A strand-rich face, with a helix along one side, is the surface this antibody covers. It belongs to a bacterial transposase DDE domain-containing protein, or perhaps one domain of it. The binder is an Fv, a paired heavy and light variable domain, and each chain is numbered straight through from its first residue.

Target sequence: MKKTRFVSSDPELQLRGRLVRSLGALRKMLPGSFVERRRRCGRPNCRCADGQHLHSQYQLSVLAEGKLKTYNVPAAQAELVRHRVGLHRRFEKAAAMISALNLRRWLRQSKPREQ
Starting binder, heavy then light: VH: EVQLLESGGGLVQPGGSLRLSCAASGLFIGFYFMTWVRQAPGKGLEWVSGISGYSGRTYYADSVKGRFTISRDNSKNTLYLQMNSLRAEDTAVYYCAKFSQYELALSYWGQGTLVTVSS VL: DIQMTQSPSSLSASVGDRVTITCRSSQGINYHLAWYQQKPEKAPQSLIYAADILKSGVPSRFSGSGSGTDFTLTISNLQPEDFATYYCQQIQSLPMTFGGGTKVEIK

Predicted structure:
């Protein structure tokens, strides 16, 4: 049996609780840069050769071990991958907000000397 | 609003040492690939060093490898460059910059701090 | 290391002109090229990433193109605030090397 979550009356702890609960929805985040590029395919007989009917290409680039690795993303997955990269941005924001909140609370409690 | 503020530049003799600091606000540097880029007077930009987010792996241009050390203190949200065995060719304005994994570019830059290596 | 060759090293132009700056890498870098603008006594500012995507807030008169090894920055309808030095940078691998820069001067 799971314990029922205790809801604090402290607004900072309520905010922190909401931010922490939101992290579960972010678990499928992807790193990197997702881009859509509109390009000619290079074939002279293709509609795209005139520059008016360009193909969409989707790519994910991730920096790993000092080098960018680039992955082609099938068009059928493009919206999903774009969304999952967006989850990573939301994760960074949530982490920053939780950290800032905890710093404010620690400073009030401990009153450390700033150097 | 993201701000990066470099400090610690100055005049130093060849063979000397200097420690540069980059104080950040509006972002937590521990998440990001942070870099040092330098520009000698009247010259172009040169990538010097980087430190990865989370893991803290460090990278150096060959021109500074073994003499410079990049580091960070996440509790102070500050990036450092320890420069030892300084040479005249190290004279430059040193910029702190944040790499954006989303844009694949150095998206935020400080205003720079001048290091002059001269006898 | 990947070398970046930028040309011209300088150019003179008038307000309203179209200018073109080229950047060539010593090996393939896919789309992993950024462009920066630097005004005197100021830090560089990001203009374009992924070869052809404008950073938010950058005027549409700036455009980038290219992939692989050959890249171009174009400024159409040059404005007084566009007189600056421009740098390309490859992001494909460390060290993330820059081109030598192009100074755009008023004629």
């Amino acid at each position: 049996m799971k314990k029922t979550r205790f809801v604090s009356s402290d607004p900072e702890l309520q905010l922190r609780g909401r931010l922490v609960r939101s992290l579960g929805a972010l678990r499928k985040m992807l790193p990197g840069s997702f881009v859509e590029r509109r390009r000619r395919c290079g074939r002279p007989n293709c509609r795209c050769a005139d520059g008016q009917h360009l193909h969409s290409q989707y790519q994910l680039s991730v920096l790993a071990e000092g080098k960018l690795k680039t992955y082609n993303v099938p068009a059928a997955q493009a919206e999903l991958v774009r969304h999952r990269v967006g989850l990573h941005r939301r994760f960074e924001k949530a982490a920053a907000m939780i950290s800032a909140l905890n710093l404010r609370r620690w400073l009030r409690q401990s009153k450390p000397r700033e150097q | 609003e993201v701000q990066l503020l470099e400090s610690g530049g100055g005049l130093v003799q060849p063979g000397g040492s200097l420690r540069l600091s980059c104080a950040a606000s509006g972002l937590f540097i521990g998440f990001y690939f942070m870099t040092w880029v330098r520009q000698a007077p009247g010259k172009g930009l040169e990538w010097v060093s980087g430190i990865s987010g989370y893991s803290g792996r460090t990278y150096y241009a060959d021109s500074v490898k073994g003499r410079f050390t990049i580091s960070r203190d996440n509790s102070k949200n500050t990036l450092y460059l320890q420069m030892n065995s300084l040479r005249a060719e190290d004279t430059a304005v040193y910029y702190c910059a944040k790499f954006s994994q989303y844009e694949l570019a150095l998206s935020y830059w400080g205003q720079g701090t001048l290091v002059t290596v001269s006898s | 290391d990947i070398q970046m060759t930028q040309s011209p090293s300088s150019l003179s132009a008038s307000v309203g002109d179209r200018v073109t700056i080229t950047c060539r890498s010593s090996q393939g870098i896919n789309y992993h090229l950024a462009w920066y603008q630097q005004k005197p006594e100021k830090a560089p500012q990001s203009l374009i990433y992924a070869a052809d995507i404008l950073k938010s807030g950058v005027p549409s008169r700036f455009s980038g193109s290219g992939s692989g090894t050959d890249f171009t920055l174009t400024i159409s309808n040059l404005q007084p605030e566009d007189f600056a030095t421009y740098y390309c940078q490859q992001i494909q691998s460390l060290p993330m090397t820059f081109g030598g820069g192009t100074k755009v001067e008023i004629k």

Where do the two chains sit? In the starting model the heavy chain faces the helix residues V85, H88, R89, E92 and A95, and also reaches strand residue L63. The light chain lies over the strands, near R37, Q59, S61, K67 and L68, and touches G66 in a loop. The middle is greasy and the rim is charged.

Everything here is computed: a structure prediction model's interface score, not a laboratory assay, decides whether each design counts as better or worse. Each design is compared with the template, meaning the best one so far.

## Heavy Y102H + light Y31R

What happens if heavy Y102, in the third heavy loop, becomes histidine while light Y31, in the first light loop, becomes arginine?

The pair is predicted to be harmless, with no real gain, so the template stays as it was. Y102 packs on the target's V85, R89 and E92 and hydrogen-bonds to H88 and E92. H102 keeps the bond to H88 and adds one to the backbone of G32, but gives up V85 and E92. Light R31 still packs on R37, though it now sits near both R37 and R39. Like charges repel, which may offset any benefit.

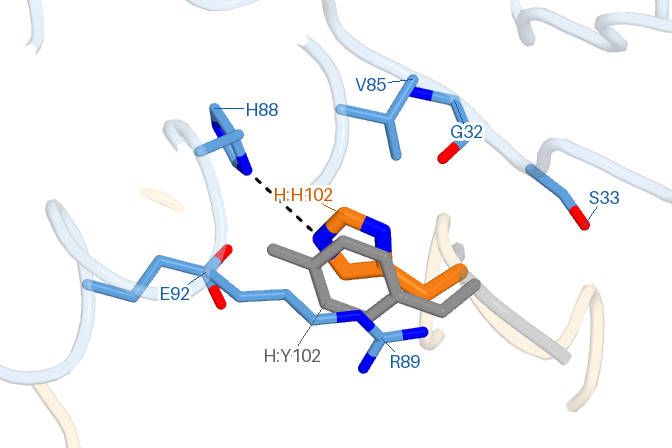
Heavy Y102H beside the target's G32, S33, V85, H88, R89 and E92, with the old side chain gray, the new one orange and the target's residues blue. Dashes in these pictures mark polar contacts in a single prediction; the description keeps to bonds found in a majority of the models.

## Heavy Y102F + light L94V

Suppose heavy Y102 loses only its hydroxyl, becoming phenylalanine, and light L94, in the third light loop, shrinks to valine. Does the interface miss what was removed?

Apparently not: this design outperforms the template in silico, and both replacements carry forward. F102 can no longer hydrogen-bond to H88 and E92 through its side chain, but its ring packs on V85, H88, R89 and E92. V94 keeps both its packing on G66 and its backbone pairing there. Perhaps the ring at 102 matters more than the hydroxyl, though the two replacements came together.

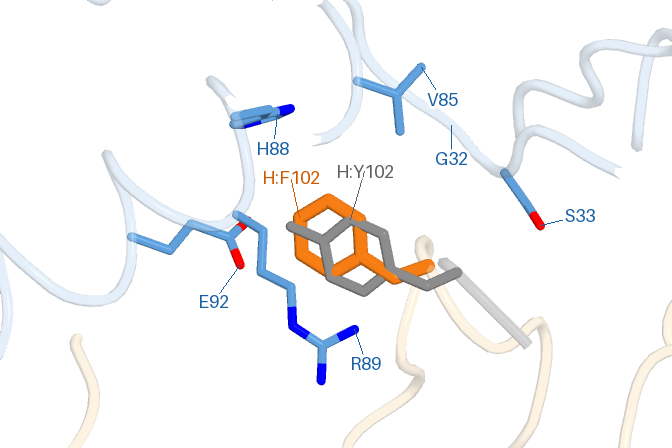
Heavy Y102F beside the target's G32, S33, V85, H88, R89 and E92.

## Heavy F102H + light D52W

Now histidine returns at heavy 102, and light D52, in the second light loop, becomes tryptophan. Is it wise to remove an acid from a surface rich in arginine?

The modelled interaction gets stronger, and both replacements join the template. D52 had a salt bridge with the target's R37; W52 packs on R37 instead. H102 gains side-chain hydrogen bonds to H88 and the backbone of G32, while heavy Q101 loses its bonds to H88 and E92. A broad aromatic ring can rest against an arginine, which may make up for the lost charge pair. Which replacement helps more remains open.

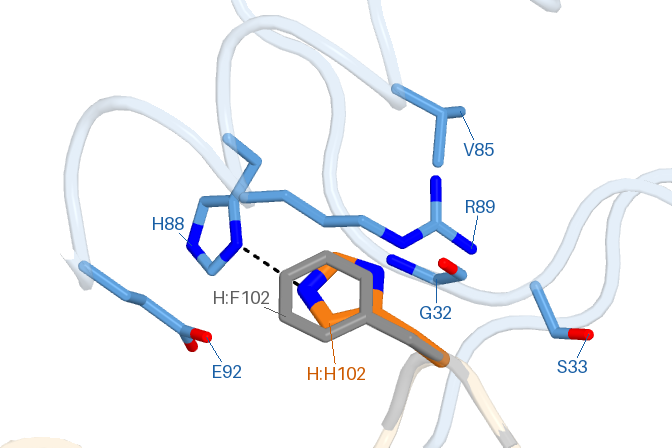
Heavy F102H beside the target's G32, S33, V85, H88, R89 and E92.

## Heavy F99I + light V94Y

Can heavy F99, in the third heavy loop, trade its ring for isoleucine while light V94 grows into tyrosine?

This design underperforms in silico, so neither replacement is kept. Yet the contacts look unchanged: I99 still packs on the target's L63, and Y94 still packs on G66 and keeps its backbone pairing. The contact pattern therefore does not explain the loss. One possibility is that isoleucine, smaller than phenylalanine, covers L63 less fully.

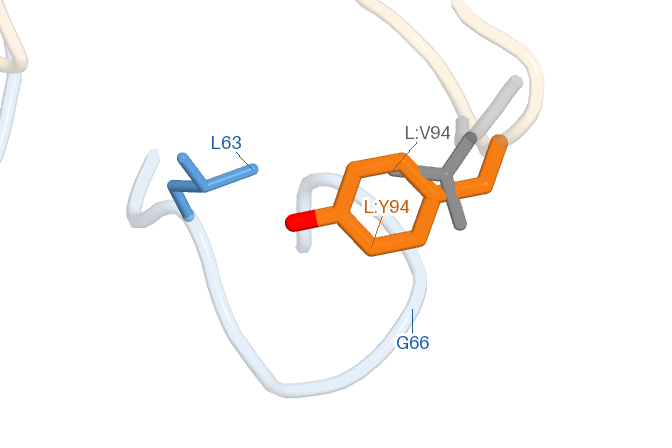
Light V94Y beside the target's L63 and G66.

## Heavy F31W + heavy Y54W

If aromatic rings suit this helix, would bigger ones suit it better? Heavy F31, in the first loop, and heavy Y54, in the second, both become tryptophan.

The prediction hardly moves, and the template is unchanged. W31 packs on the target's F91 and A95, just as F31 does. Y54 only grazes F91, and W54 finds no lasting partner. Swapping one large aromatic for another probably adds little where the contacts stay the same.

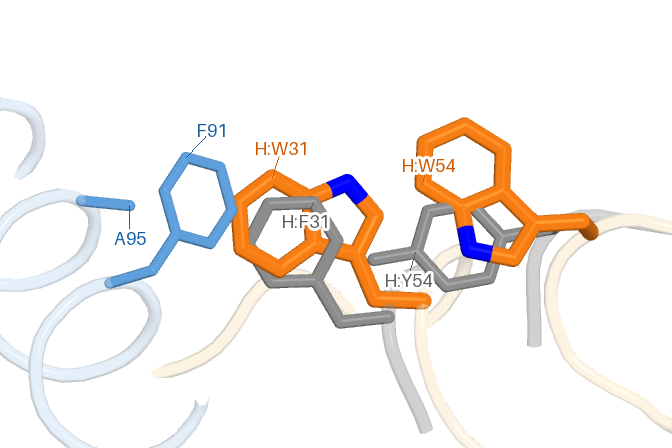
Heavy F31W and heavy Y54W beside the target's F91 and A95.

## Heavy Y32F + light N30T

What is a hydroxyl worth at heavy Y32, in the first heavy loop? It goes, as phenylalanine comes in, and light N30, in the first light loop, becomes threonine.

Both changes together are predicted to be harmless, but they bring no advantage and are left out. F32 packs on the target's E92 as Y32 does. T30 loses N30's hydrogen bond to R37, while light S67 picks one up with the same arginine. That exchange may be why the balance holds.

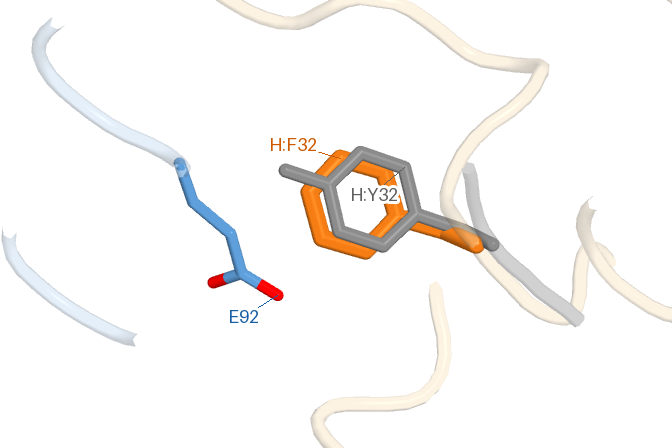
Heavy Y32F beside the target's E92.

## Light Y31N + light H32K

What if two neighbors in the first light loop change at once, Y31 to asparagine and H32 to lysine?

The pair is predicted to be harmful, and the template stands. Y31 packs on the target's V35, R37 and Q59 and hydrogen-bonds to S61; N31 barely reaches Q59. K32 holds its bonds to S61 and T70 and its packing on L68. Asparagine is small and has no ring, so lost coverage at 31 is a plausible cause, but the pair was not separated.

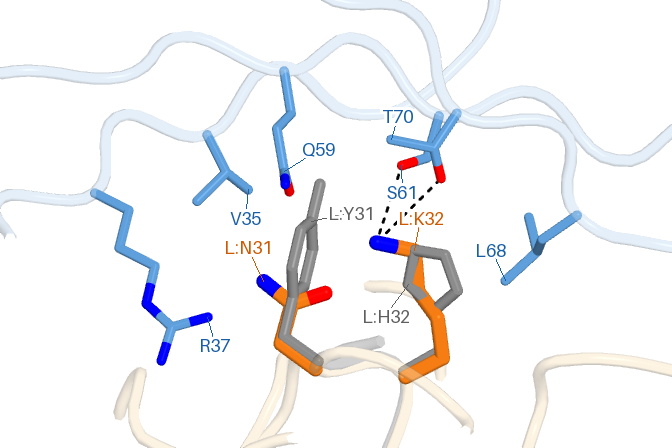
Light Y31N and light H32K beside the target's V35, R37, Q59, S61, L68 and T70.

## Heavy G26D + heavy F99S

Heavy 99 comes up again, this time as serine, while heavy G26, at the edge of the first loop, becomes aspartate. How much does the interface rely on that ring?

The modelled interaction gets weaker, and neither replacement is adopted. S99 has no steady contact with the target, where F99 packed on L63, and light M96 lets go of L63 too. G26 had only a passing touch on A96, which D26 loses. A small polar serine is a poor match for a leucine, which probably contributes.

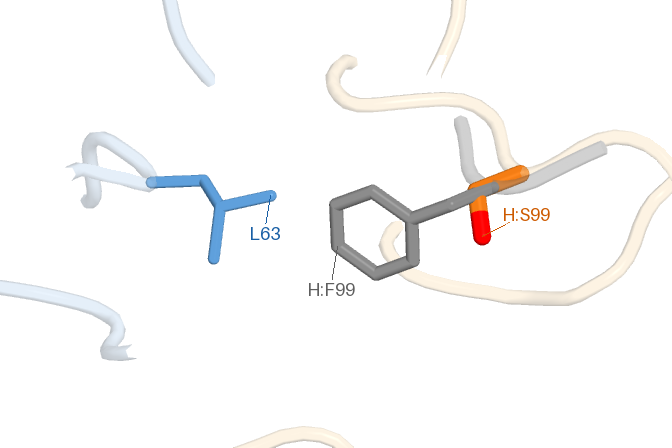
Heavy F99S beside the target's L63.

## Heavy H102E + light Q92W

Could an acid serve at heavy 102, facing H88 and R89? Alongside it, light Q92, in the third light loop, becomes tryptophan.

The design falls far behind the template, which is retained. E102 still packs on the target's R89 and keeps its backbone bond to S33, but loses its bonds to H88 and the backbone of G32. W92 keeps its backbone pairing with L68 but not the extra bond made by glutamine's side chain. Light Y31 and H32 also lose their bonds to S61. Glutamate has no ring to lay against H88, which may be part of the problem.

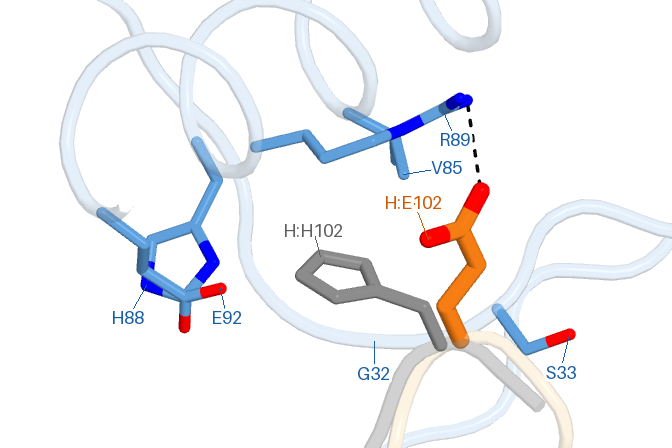
Heavy H102E beside the target's G32, S33, V85, H88, R89 and E92.

## Heavy L104P + light Q92E

Does a proline fit at heavy 104, late in the third loop, if light Q92 becomes glutamate at the same time?

The two are predicted to be harmless, roughly level with the template, which does not change. P104 packs on the target's S33 and L68 as L104 did, perhaps because both side chains are nonpolar. Light E92 keeps the backbone pairing with L68 and loses the side-chain bond, while heavy Q101 gains a bond to the target's E92.

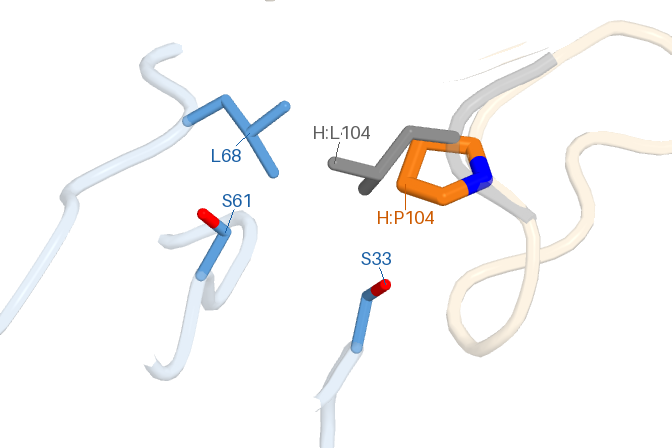
Heavy L104P beside the target's S33, S61 and L68.

## Heavy Y32F + light Q92W

Here are two replacements already seen in other company. What do they do together?

They underperform in silico, and the template is kept. F32 again packs on the target's E92. W92 again drops the side-chain bond to the backbone of L68, and light N30, Y31 and H32 each lose a hydrogen bond to the strands. Since Y32F was harmless beside a different partner, suspicion leans toward the bulky tryptophan, without proof.

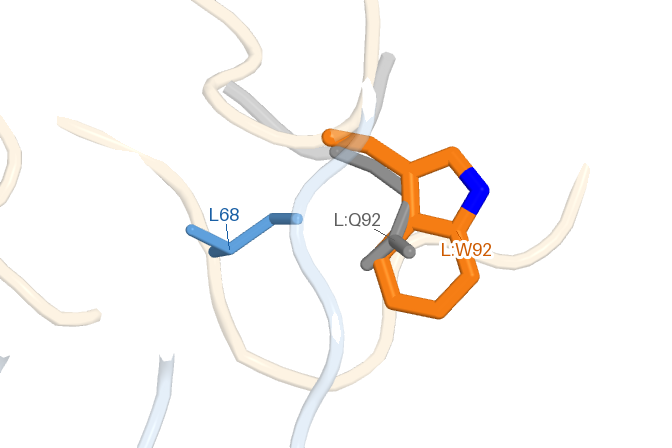
Light Q92W beside the target's L68.

## Heavy F31I + heavy L104P

What if heavy F31 gives up its ring for isoleucine, with proline once more at 104?

This one outperforms the template in silico, and both replacements carry forward. I31 packs on the target's E92 rather than on F91 and A95, and P104 keeps S33 and L68. Heavy E103, itself unchanged, now forms a salt bridge with R89. That pairing of opposite charges may help, but neither replacement can claim the gain alone.

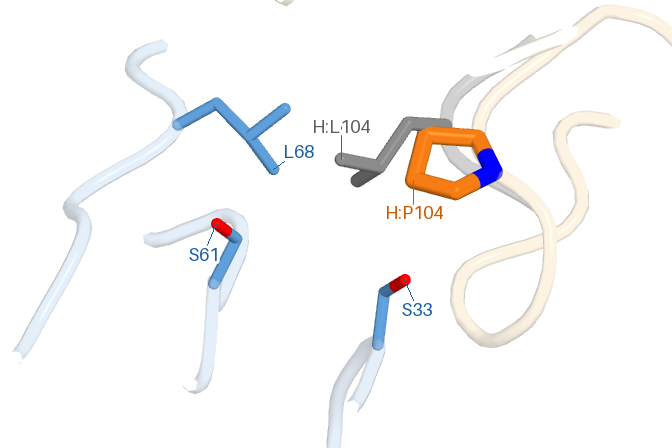
Heavy L104P, here made with F31I, beside the target's S33, S61 and L68.

## Heavy H102Y + light S93T

Would the original tyrosine at heavy 102 do better in this improved setting, with light S93, in the third light loop, changed to threonine?

The modelled interaction gets weaker, and the template holds. Y102 keeps its bonds to H88 and E92 and even adds packing on E92, but loses the side-chain bond to the backbone of G32. T93 trades packing on K67 for a bond to the backbone of G66. With gains and losses so mixed, the contacts do not settle the cause.

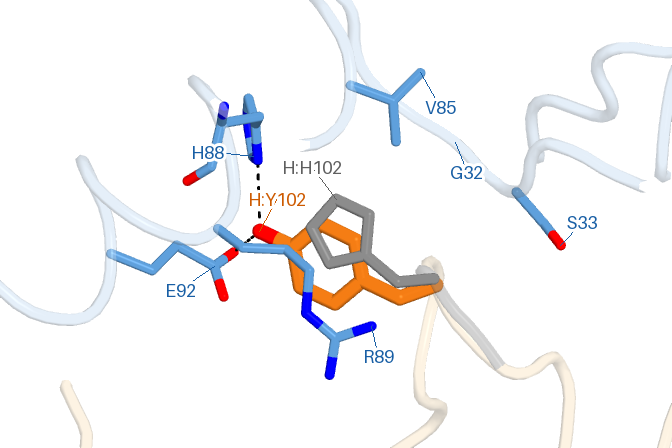
Heavy H102Y beside the target's G32, S33, V85, H88, R89 and E92.

## Heavy Y32F + light Y31H

Can both first loops take a lighter touch, with phenylalanine at heavy 32 and histidine at light 31?

The result is level, so the template remains. F32 packs on the target's E92 as before. H31 keeps the hydrogen bond to Q59 but loses the packing on R37 and Q59. Histidine is still a polar ring, which may be enough here.

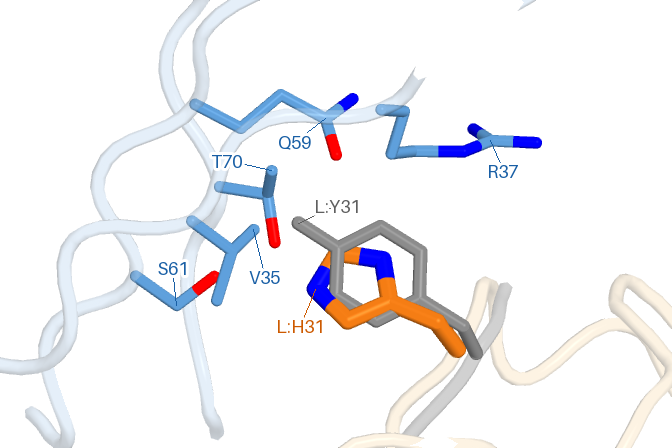
Light Y31H beside the target's V35, R37, Q59, S61 and T70.

## What this target wants from a binder

The best design overall carries heavy F31I + Y102H + L104P and light D52W + L94V. It is predicted to be far better than the start, though confidence in its modelled interface is only moderate.

Final binder, heavy then light: VH: EVQLLESGGGLVQPGGSLRLSCAASGLFIGIYFMTWVRQAPGKGLEWVSGISGYSGRTYYADSVKGRFTISRDNSKNTLYLQMNSLRAEDTAVYYCAKFSQHEPALSYWGQGTLVTVSS VL: DIQMTQSPSSLSASVGDRVTITCRSSQGINYHLAWYQQKPEKAPQSLIYAAWILKSGVPSRFSGSGSGTDFTLTISNLQPEDFATYYCQQIQSVPMTFGGGTKVEIK

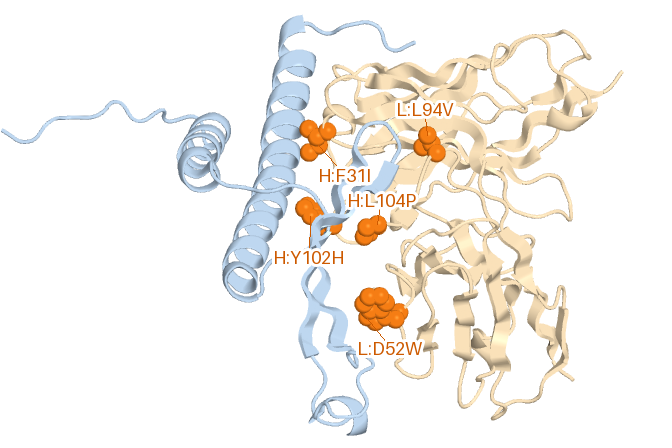
The whole final complex, with the target pale blue, the binder pale orange and the side chains that differ from the start shown as orange spheres.

So what do the predictions favor? At heavy 102, beside H88 and R89, they favor a ring, with histidine in the best design; the pair containing glutamate fell furthest. At heavy 99, over L63, keep phenylalanine, since isoleucine and serine both appeared in losing pairs. Heavy 31 accepts nonpolar side chains of several shapes, heavy 104 accepts leucine or proline, and heavy 32 seems not to need its hydroxyl.

On the light chain, tryptophan at 52 suits R37, and a compact valine at 94 suits G66. Position 31 tolerates arginine or histidine, but asparagine sat in a losing pair. At 92, glutamine is the safer choice: tryptophan was in two losing pairs, while glutamate was harmless in one. Avoid small polar residues over L63 and bulk at light 92, and remember that every replacement was tested with a partner, so these lessons are leanings, not proofs.